A surface that mixes oily and charged side chains poses a double problem: a binder must cover the nonpolar groups closely without stranding the charged ones away from water or a partner. The target here, the methyltransferase subunit of a type I restriction-modification system (possibly one domain of it), offered such a surface, built mostly from helices. The structures and outcomes that follow were computed with a structural model, and although plausible, none was verified by measurement.

Target sequence: MAETNTSNVGFEKQIWDAACVLRGNLDASEYKSVVLGLIFLKYISDRFEVKYQELVDEGDGFEEDKDEYTAENIFFVPENARWSVIAAAAHTSEIGTVIDDAMRAIEQENKRLKDILPKNFARQELDKRRLGDVVDLFTNIQR

Starting binder, a 72-residue minibinder: DNGDVWEILVEIFDAVEEAAKKNPKDIEELIEAAKEAAKEIAKKLGDDEVDDKIVEIMVILYAAAKEKDDDD

In silico complex, binder last:
């Protein structure tokens, strides 16, 4: 009924649909953990990719140097935690394990995050098809 | 410190949860209250500590889940 902005409405609706898909079978506590983990992971990946590309464009070979990222308070995202790896796994039964491995790798490279990030995406109770659908929605978010 | 983005996100989620307890009736009012609470927390930690877009995403995700619960 109420309509607001065309491009913002499309982005918000995609996120809204993702939330509804996930909420259907999770406790509030589990939903919070999954939502925060995915949002955090997408957020740090997007900020990492911007800086990564800037370093690649400079051409000095520093794009894999963690110090370049920590100097600007950007979390370093190791190769197996980058969003392209997560997105490629979205339609596989291994998506939960891929995300858990990414969370562990990020914590290992960023000591301020040690033991903070959720690592229960591989557990059997979490519907992997719905998780993959949410990953697809985040992958298609336009900035 | 900017290294505390995770903790900021947790605080924003908790503030949205508290707002929902006070204003459970109208999803649009909940969204507005949650956005205001999120911006107040971001101001406490610095204006450029957290991307406004990620704050809005979190608020929308929480509000949609709350509406889903009420419909079911």
């Amino acid at each position: 009924m109420a309509e607001t902005n065309t491009s913002n409405v499309g982005f918000e609706k995609q996120i809204w649909d993702a939330a509804c898909v996930l909420r259907g079978n999770l406790d509030a506590s589990e939903y919070k953990s999954v939502v925060l983990g995915l949002i955090f992971l997408k957020y740090i990946s997007d900020r990492f990719e911007v800086k990564y590309q800037e370093l690649v464009d400079e051409g000095d070979g520093f794009e894999e140097d963690k110090d370049e990222y920590t100097a600007e308070n950007i979390f370093f995202v190791p190769e197996n935690a980058r969003w392209s790896v997560i997105a490629a796994a979205a339609h596989t039964s291994e998506i939960g394990t891929v995300i858990d491995d990414a969370m562990r790798a990020i914590e290992q490279e960023n000591k301020r995050l040690k033991d903070i990030l959720p690592k229960n995406f591989a557990r059997q109770e979490l519907d992997k098809r719905r998780l993959g659908d949410v990953v697809d929605l985040f992958t298609n978010i336009q900035r | 410190d900017n290294g505390d983005v995770w903790e900021i996100l947790v605080e924003i989620f908790d503030a949205v949860e508290e707002a929902a307890k006070k204003n459970p009736k109208d999803i649009e009012e909940l969204i507005e209250a949650a956005k205001e609470a999120a911006k107040e927390i971001a101001k406490k930690l610095g204006d450029d500590e957290v991307d406004d877009k990620i704050v809005e995403i979190m608020v929308i995700l929480y509000a949609a889940a709350k509406e889903k619960d009420d419909d079911d």

The model could not place this starting binder on the target with confidence. Each trial made one replacement in the template, meaning the best design so far, and was judged against it. The replaced residue always belonged to the binder.

The first trial, Lys53Tyr in helix 3, made the design more likely to bind, by the model. A defined complex appeared, in which Tyr53 hydrogen-bonded to the target's Asp46 and lay against its Arg143. Tyrosine probably suited this spot because it offers a hydroxyl to an acid and a flat ring to an arginine, whose charge would repel a lysine. Tyr53 entered the template.

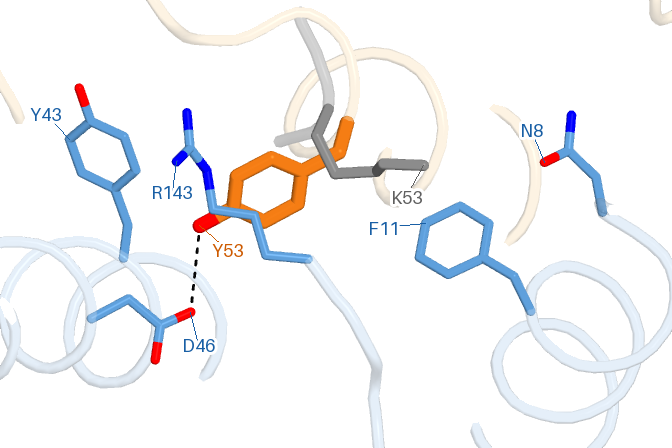
Lys53Tyr near Asn8, Phe11, Tyr43, Asp46 and Arg143, with the old side chain in gray, the new one in orange and target residues in blue. Only one of the repeated predictions is pictured each time, with dashes for its possible hydrogen bonds; the text counts only contacts that most of the models share.

Asp51Ser, in a loop, was inferior by the score and was dropped. Both side chains only grazed the target's Tyr43, so the local contacts did not explain the result. Farther away, the binder's Leu61 lost contact with target Ile39.

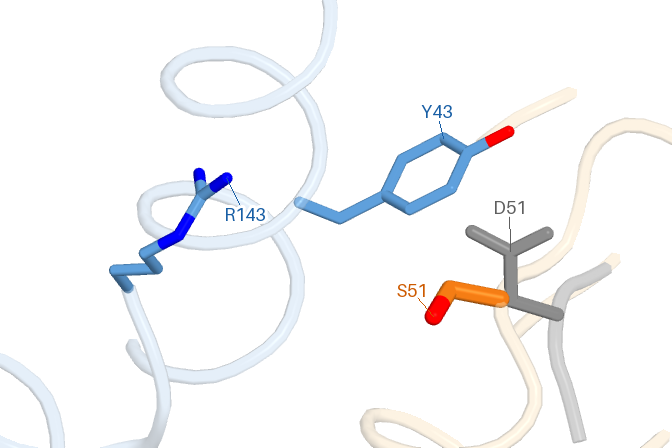
Asp51Ser with the target's Tyr43 and Arg143.

With Leu9Phe in helix 1, the model rated binding less likely. Leucine had rested on the target's Ile39 and Phe40, and phenylalanine added Tyr43. However, the binder's Asn2 left target Phe75, and its Asp4 lost a salt bridge to target Arg112. The ring may have disturbed the seating of the helix, and leucine stayed.

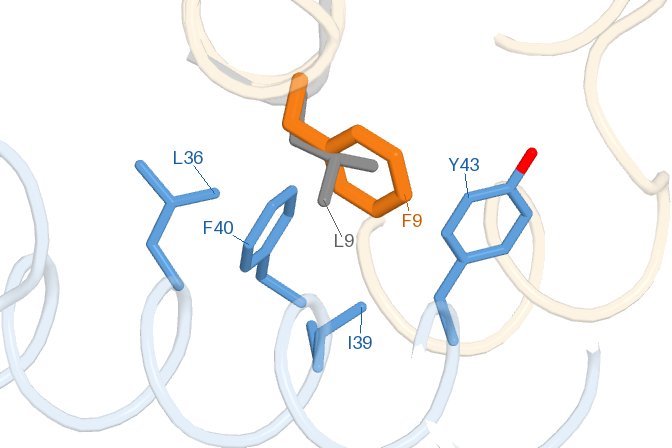
Leu9Phe with the target's Leu36, Ile39, Phe40 and Tyr43.

Ala65Gly in helix 3 proved far superior by the score. Alanine had pressed against the target's Arg23 and Tyr31, which glycine hardly reached. Elsewhere, binder Phe13 gained target Val35, binder Asp48 formed a salt bridge with target Arg47, and binder Asp1 made a backbone hydrogen bond with target Asn73, although binder Ile54 lost target Ile39. Glycine usually costs a helix some stability, but removing the methyl group perhaps let the whole binder settle better. The template took Gly65.

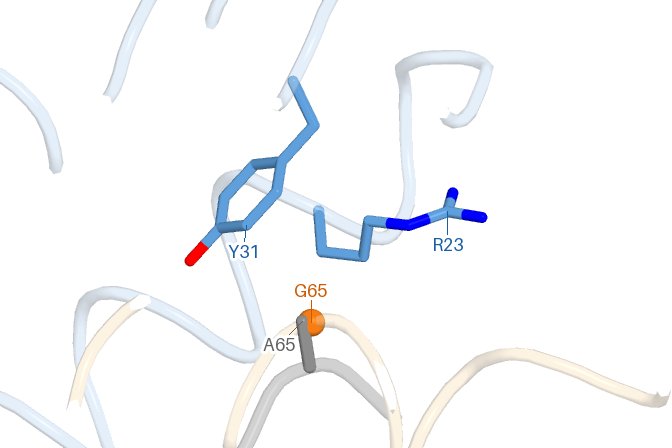
Ala65Gly with the target's Arg23 and Tyr31.

Next door, Ala64Pro left the design far less likely to bind, by the model. Alanine had nestled against the target's Trp16 and Ala19, whereas the variant had no dependable docked position. Proline lacks the amide hydrogen needed for helical hydrogen bonding and probably distorted this stretch. It was rejected.

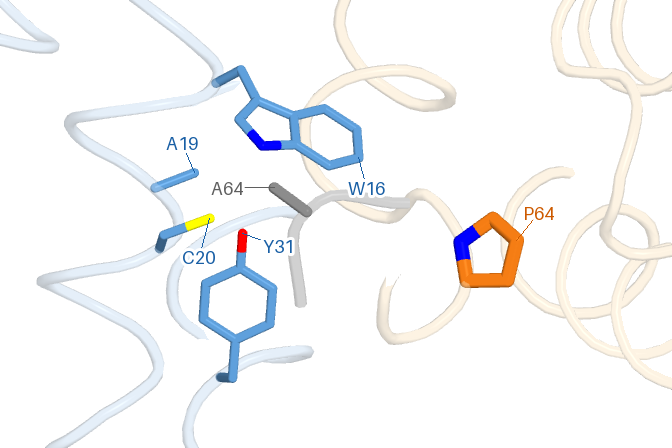
Ala64Pro, laid onto the earlier design's pose, with the target's Trp16, Ala19, Cys20 and Tyr31.

Val5Trp in helix 1 was far inferior by the score and was discarded. Valine had touched the target's Phe40, Tyr43 and Phe75, while tryptophan exchanged Phe40 for Arg47. Binder Asn2 gained target Arg112, but the bond from Asp1 to target Asn73, the contact of Phe13 with target Val35 and a salt bridge from Glu17 to target Lys32 all disappeared. Losses so far along the helix suggested that the bulky indole had displaced it.

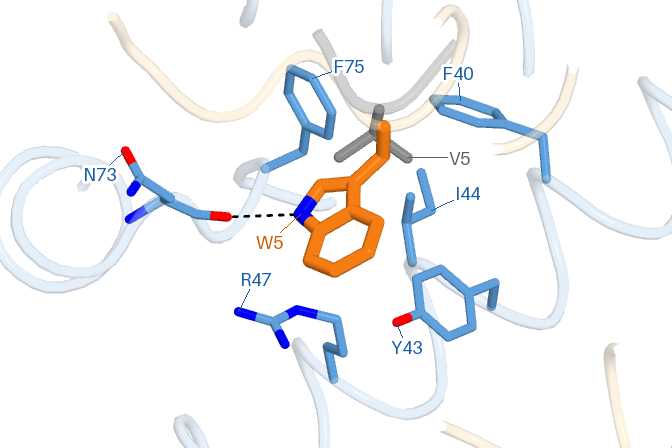
Val5Trp with the target's Phe40, Tyr43, Arg47 and Phe75.

Leu61Met in helix 3 raised the modelled likelihood of binding and was carried forward. Leucine had contacted the target's Ile15, Val35, Ile39 and Phe138. Methionine kept Val35, Phe138 and a backbone hydrogen bond with Tyr31, but reached Ala19 in place of the isoleucines. The link from binder Asp1 to target Asn73 was lost. Since contacts did not simply accumulate, the advantage may have come from a flexible, unbranched chain fitting this nonpolar pocket more comfortably.

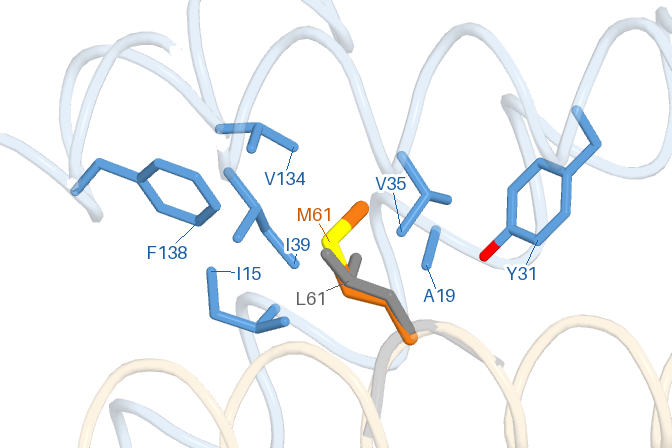
Leu61Met with the target's Ile15, Ala19, Tyr31, Val35, Ile39 and Phe138.

After Glu67Gly, also in helix 3, the design was inferior by the score. Glutamate had lain against the target's Trp16, and glycine made no lasting contact. Even a charged side chain has methylene groups that can cover an aromatic ring, and losing them, or weakening the helix, could account for the decline. Glu67 was retained.

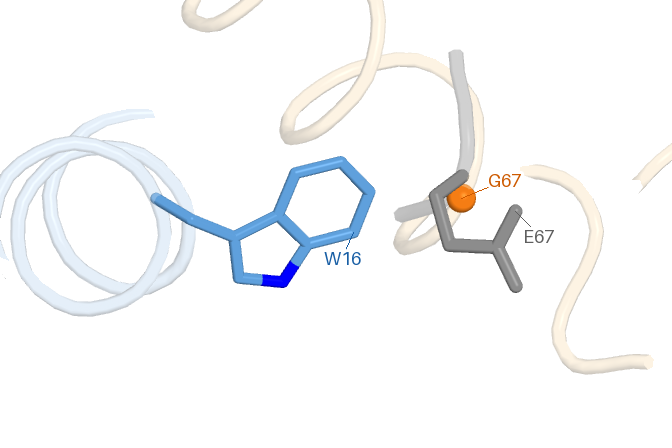
Glu67Gly with the target's Trp16.

Leu9Met made binding less likely, by the model, and was not kept. Like phenylalanine, methionine added the target's Tyr43 to Ile39 and Phe40, and the binder's Asp4 again lost its bridge to target Arg112. Binder Val5 and Ile57 gained target Phe75 and Phe11, respectively, while binder Met61 lost target Phe138. A longer reach at position 9 seemed to unsettle contacts elsewhere.

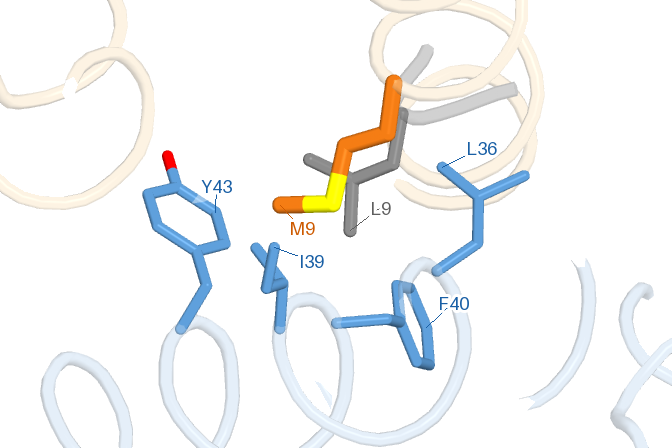
Leu9Met with the target's Leu36, Ile39, Phe40 and Tyr43.

The loop replacement Asp47Gln left the score essentially unchanged. Neither residue held a steady contact with the target, which probably explained why removing the charge mattered so little. Binder Asp51 gained some packing on target Tyr43, but the template stayed as it was.

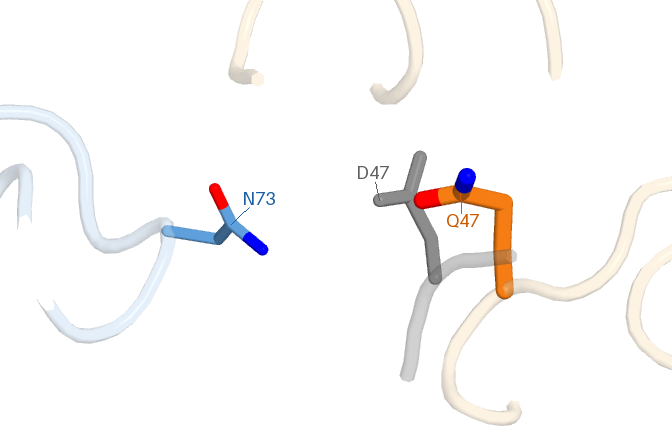
Asp47Gln with the target's Asn73.

Phe13Trp in helix 1 was superior by the score. Phenylalanine had covered the target's Lys32, Val35 and Leu36, and tryptophan extended that cover to Tyr31. Binder Asp51 gained packing and a backbone hydrogen bond with target Tyr43, and binder Met58 met target Leu36. In exchange, binder Glu17 and Ile57 lost target Lys32 and Ile39, respectively. This patch apparently had room for a broader ring, and Trp13 joined the template.

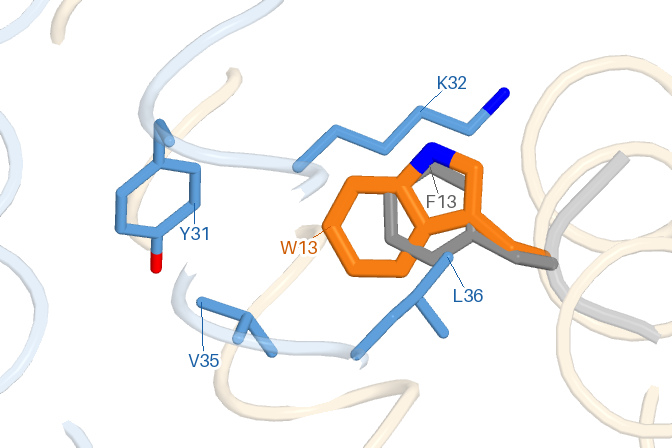
Phe13Trp with the target's Tyr31, Lys32, Val35 and Leu36.

For Ile57Lys in helix 3, the model judged binding less likely. Isoleucine had sat among the target's Ile15, Phe138 and Ile141. Lysine gave up Phe138, reached Phe11 and formed a salt bridge with Glu12. Meanwhile binder Asp48 lost its bridge to target Arg47, and binder Ile60 left target Ile15. The new ion pair presumably could not repay the disturbed hydrophobic packing, so Ile57 remained.

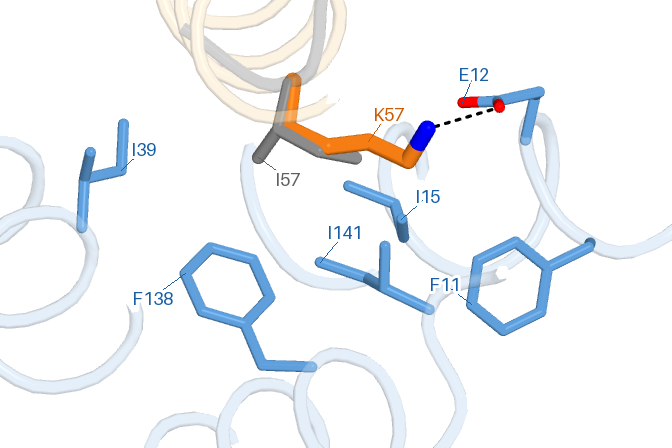
Ile57Lys with the target's Phe11, Glu12, Ile15, Phe138 and Ile141.

Asp70Pro, at the end of helix 3, was about level by the score and was not adopted. Neither side chain engaged the target consistently, although binder Gly65 gained a backbone hydrogen bond with target Arg23 and binder Lys68 touched target Cys20. So near the terminus, proline probably had little helix left to disrupt.

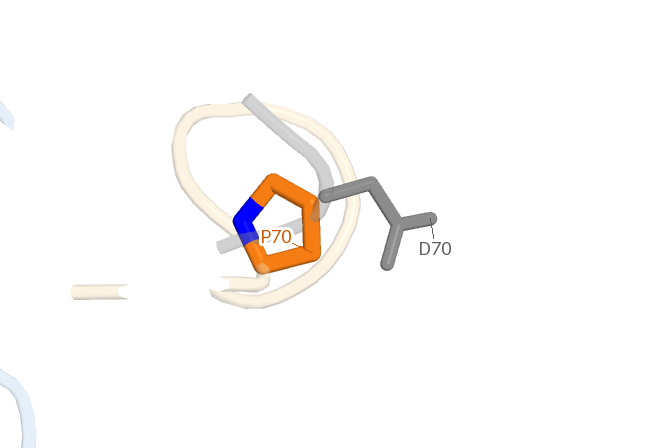
Asp70Pro, with no target residue close enough to be drawn.

Leu9Met, tried on the template that now contained Trp13, was again inferior by the score and was set aside. Methionine once more added the target's Tyr43 to Ile39 and Phe40, but this time the loss was binder Asp51's backbone hydrogen bond with Tyr43. Across the variants at position 9, reaching Tyr43 consistently came with a cost elsewhere, suggesting that leucine already fitted the space.

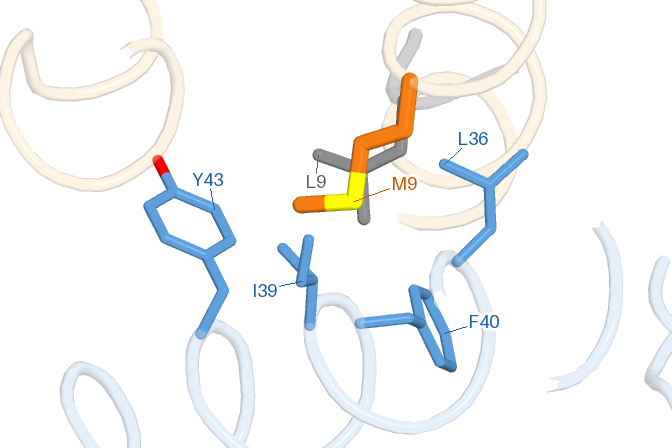
Leu9Met with the target's Leu36, Ile39, Phe40 and Tyr43.

Ile27Val in helix 2 made the design about as likely to bind as before, by the model. Isoleucine had leaned on the target's Trp16, which the shorter valine only brushed. That contact seemed to contribute little, and the template kept Ile27.

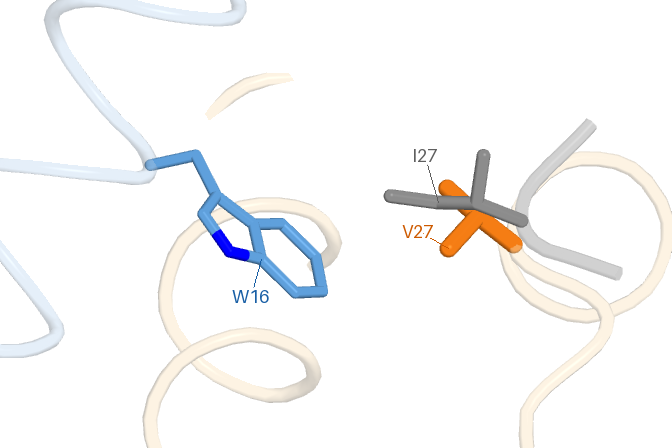
Ile27Val with the target's Trp16.

Ile54Asp in helix 3 lowered the modelled likelihood of binding and was rejected. Isoleucine had packed against the target's Ile39 and Tyr43, whereas aspartate kept Ile39 and formed a salt bridge with Arg143. Binder Ile57 gained target Phe11, but binder Asp48 lost target Arg47 and binder Asp51 lost its hold on target Tyr43. A carboxylate beside nonpolar groups is costly to strip of water, and that cost, with the loosened loop, probably outweighed the new bridge.

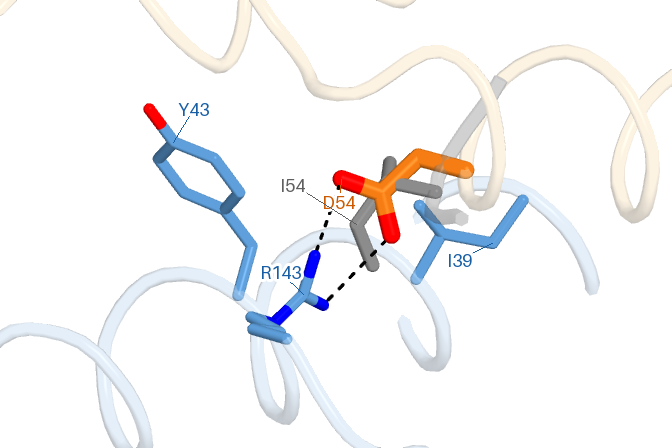
Ile54Asp with the target's Ile39, Tyr43 and Arg143.

The best design overall carried Phe13Trp/Lys53Tyr/Leu61Met/Ala65Gly. It was far superior to the start by the score, and its interface was predicted with confidence.

Final binder: DNGDVWEILVEIWDAVEEAAKKNPKDIEELIEAAKEAAKEIAKKLGDDEVDDYIVEIMVIMYAAGKEKDDDD

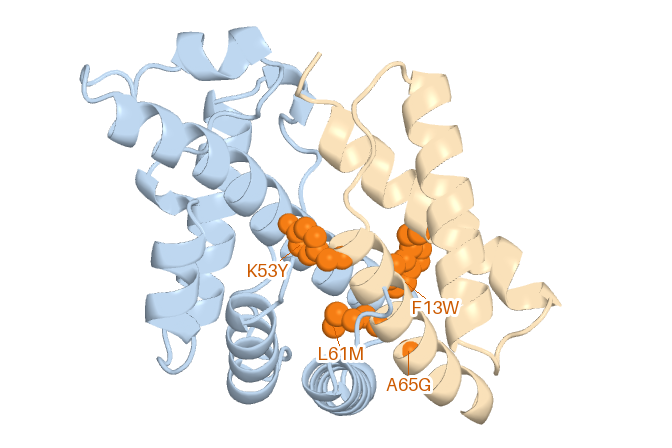
The whole final complex, with the target in pale blue, the binder in pale orange and side chains that differ from the start as orange spheres.

For this target, the predictions favored a hydrophobic face shared by helices 1 and 3, with side chains sized to their surroundings. In helix 1, that meant compact Val5 and Leu9 against the target's Ile39, Phe40 and Tyr43, and a broad Trp13 over its Tyr31, Lys32, Val35 and Leu36. Binder Trp6 also packed extensively, around target Leu36, Phe40 and Leu117, but was never varied. In helix 3, the model preferred nonpolar Ile54 and Ile57, a flexible Met61 near target Val35 and Phe138, and Tyr53 between target Asp46 and Arg143. It also favored Ala64 and Glu67 beside target Trp16, and no side chain at position 65.

Around this core, binder Asp4, Asp14, Asp48 and Asp69 paired with target Arg112, Lys32, Arg47 and Arg23, respectively, though none was tested directly. Binder positions 27, 47 and 70 tolerated the replacements tried, while position 51 preferred aspartate to serine. The predictions argued against bulkier or longer residues at positions 5 and 9, proline at 64, glycine at 67, and trading hydrophobic packing at 54 or 57 for a salt bridge.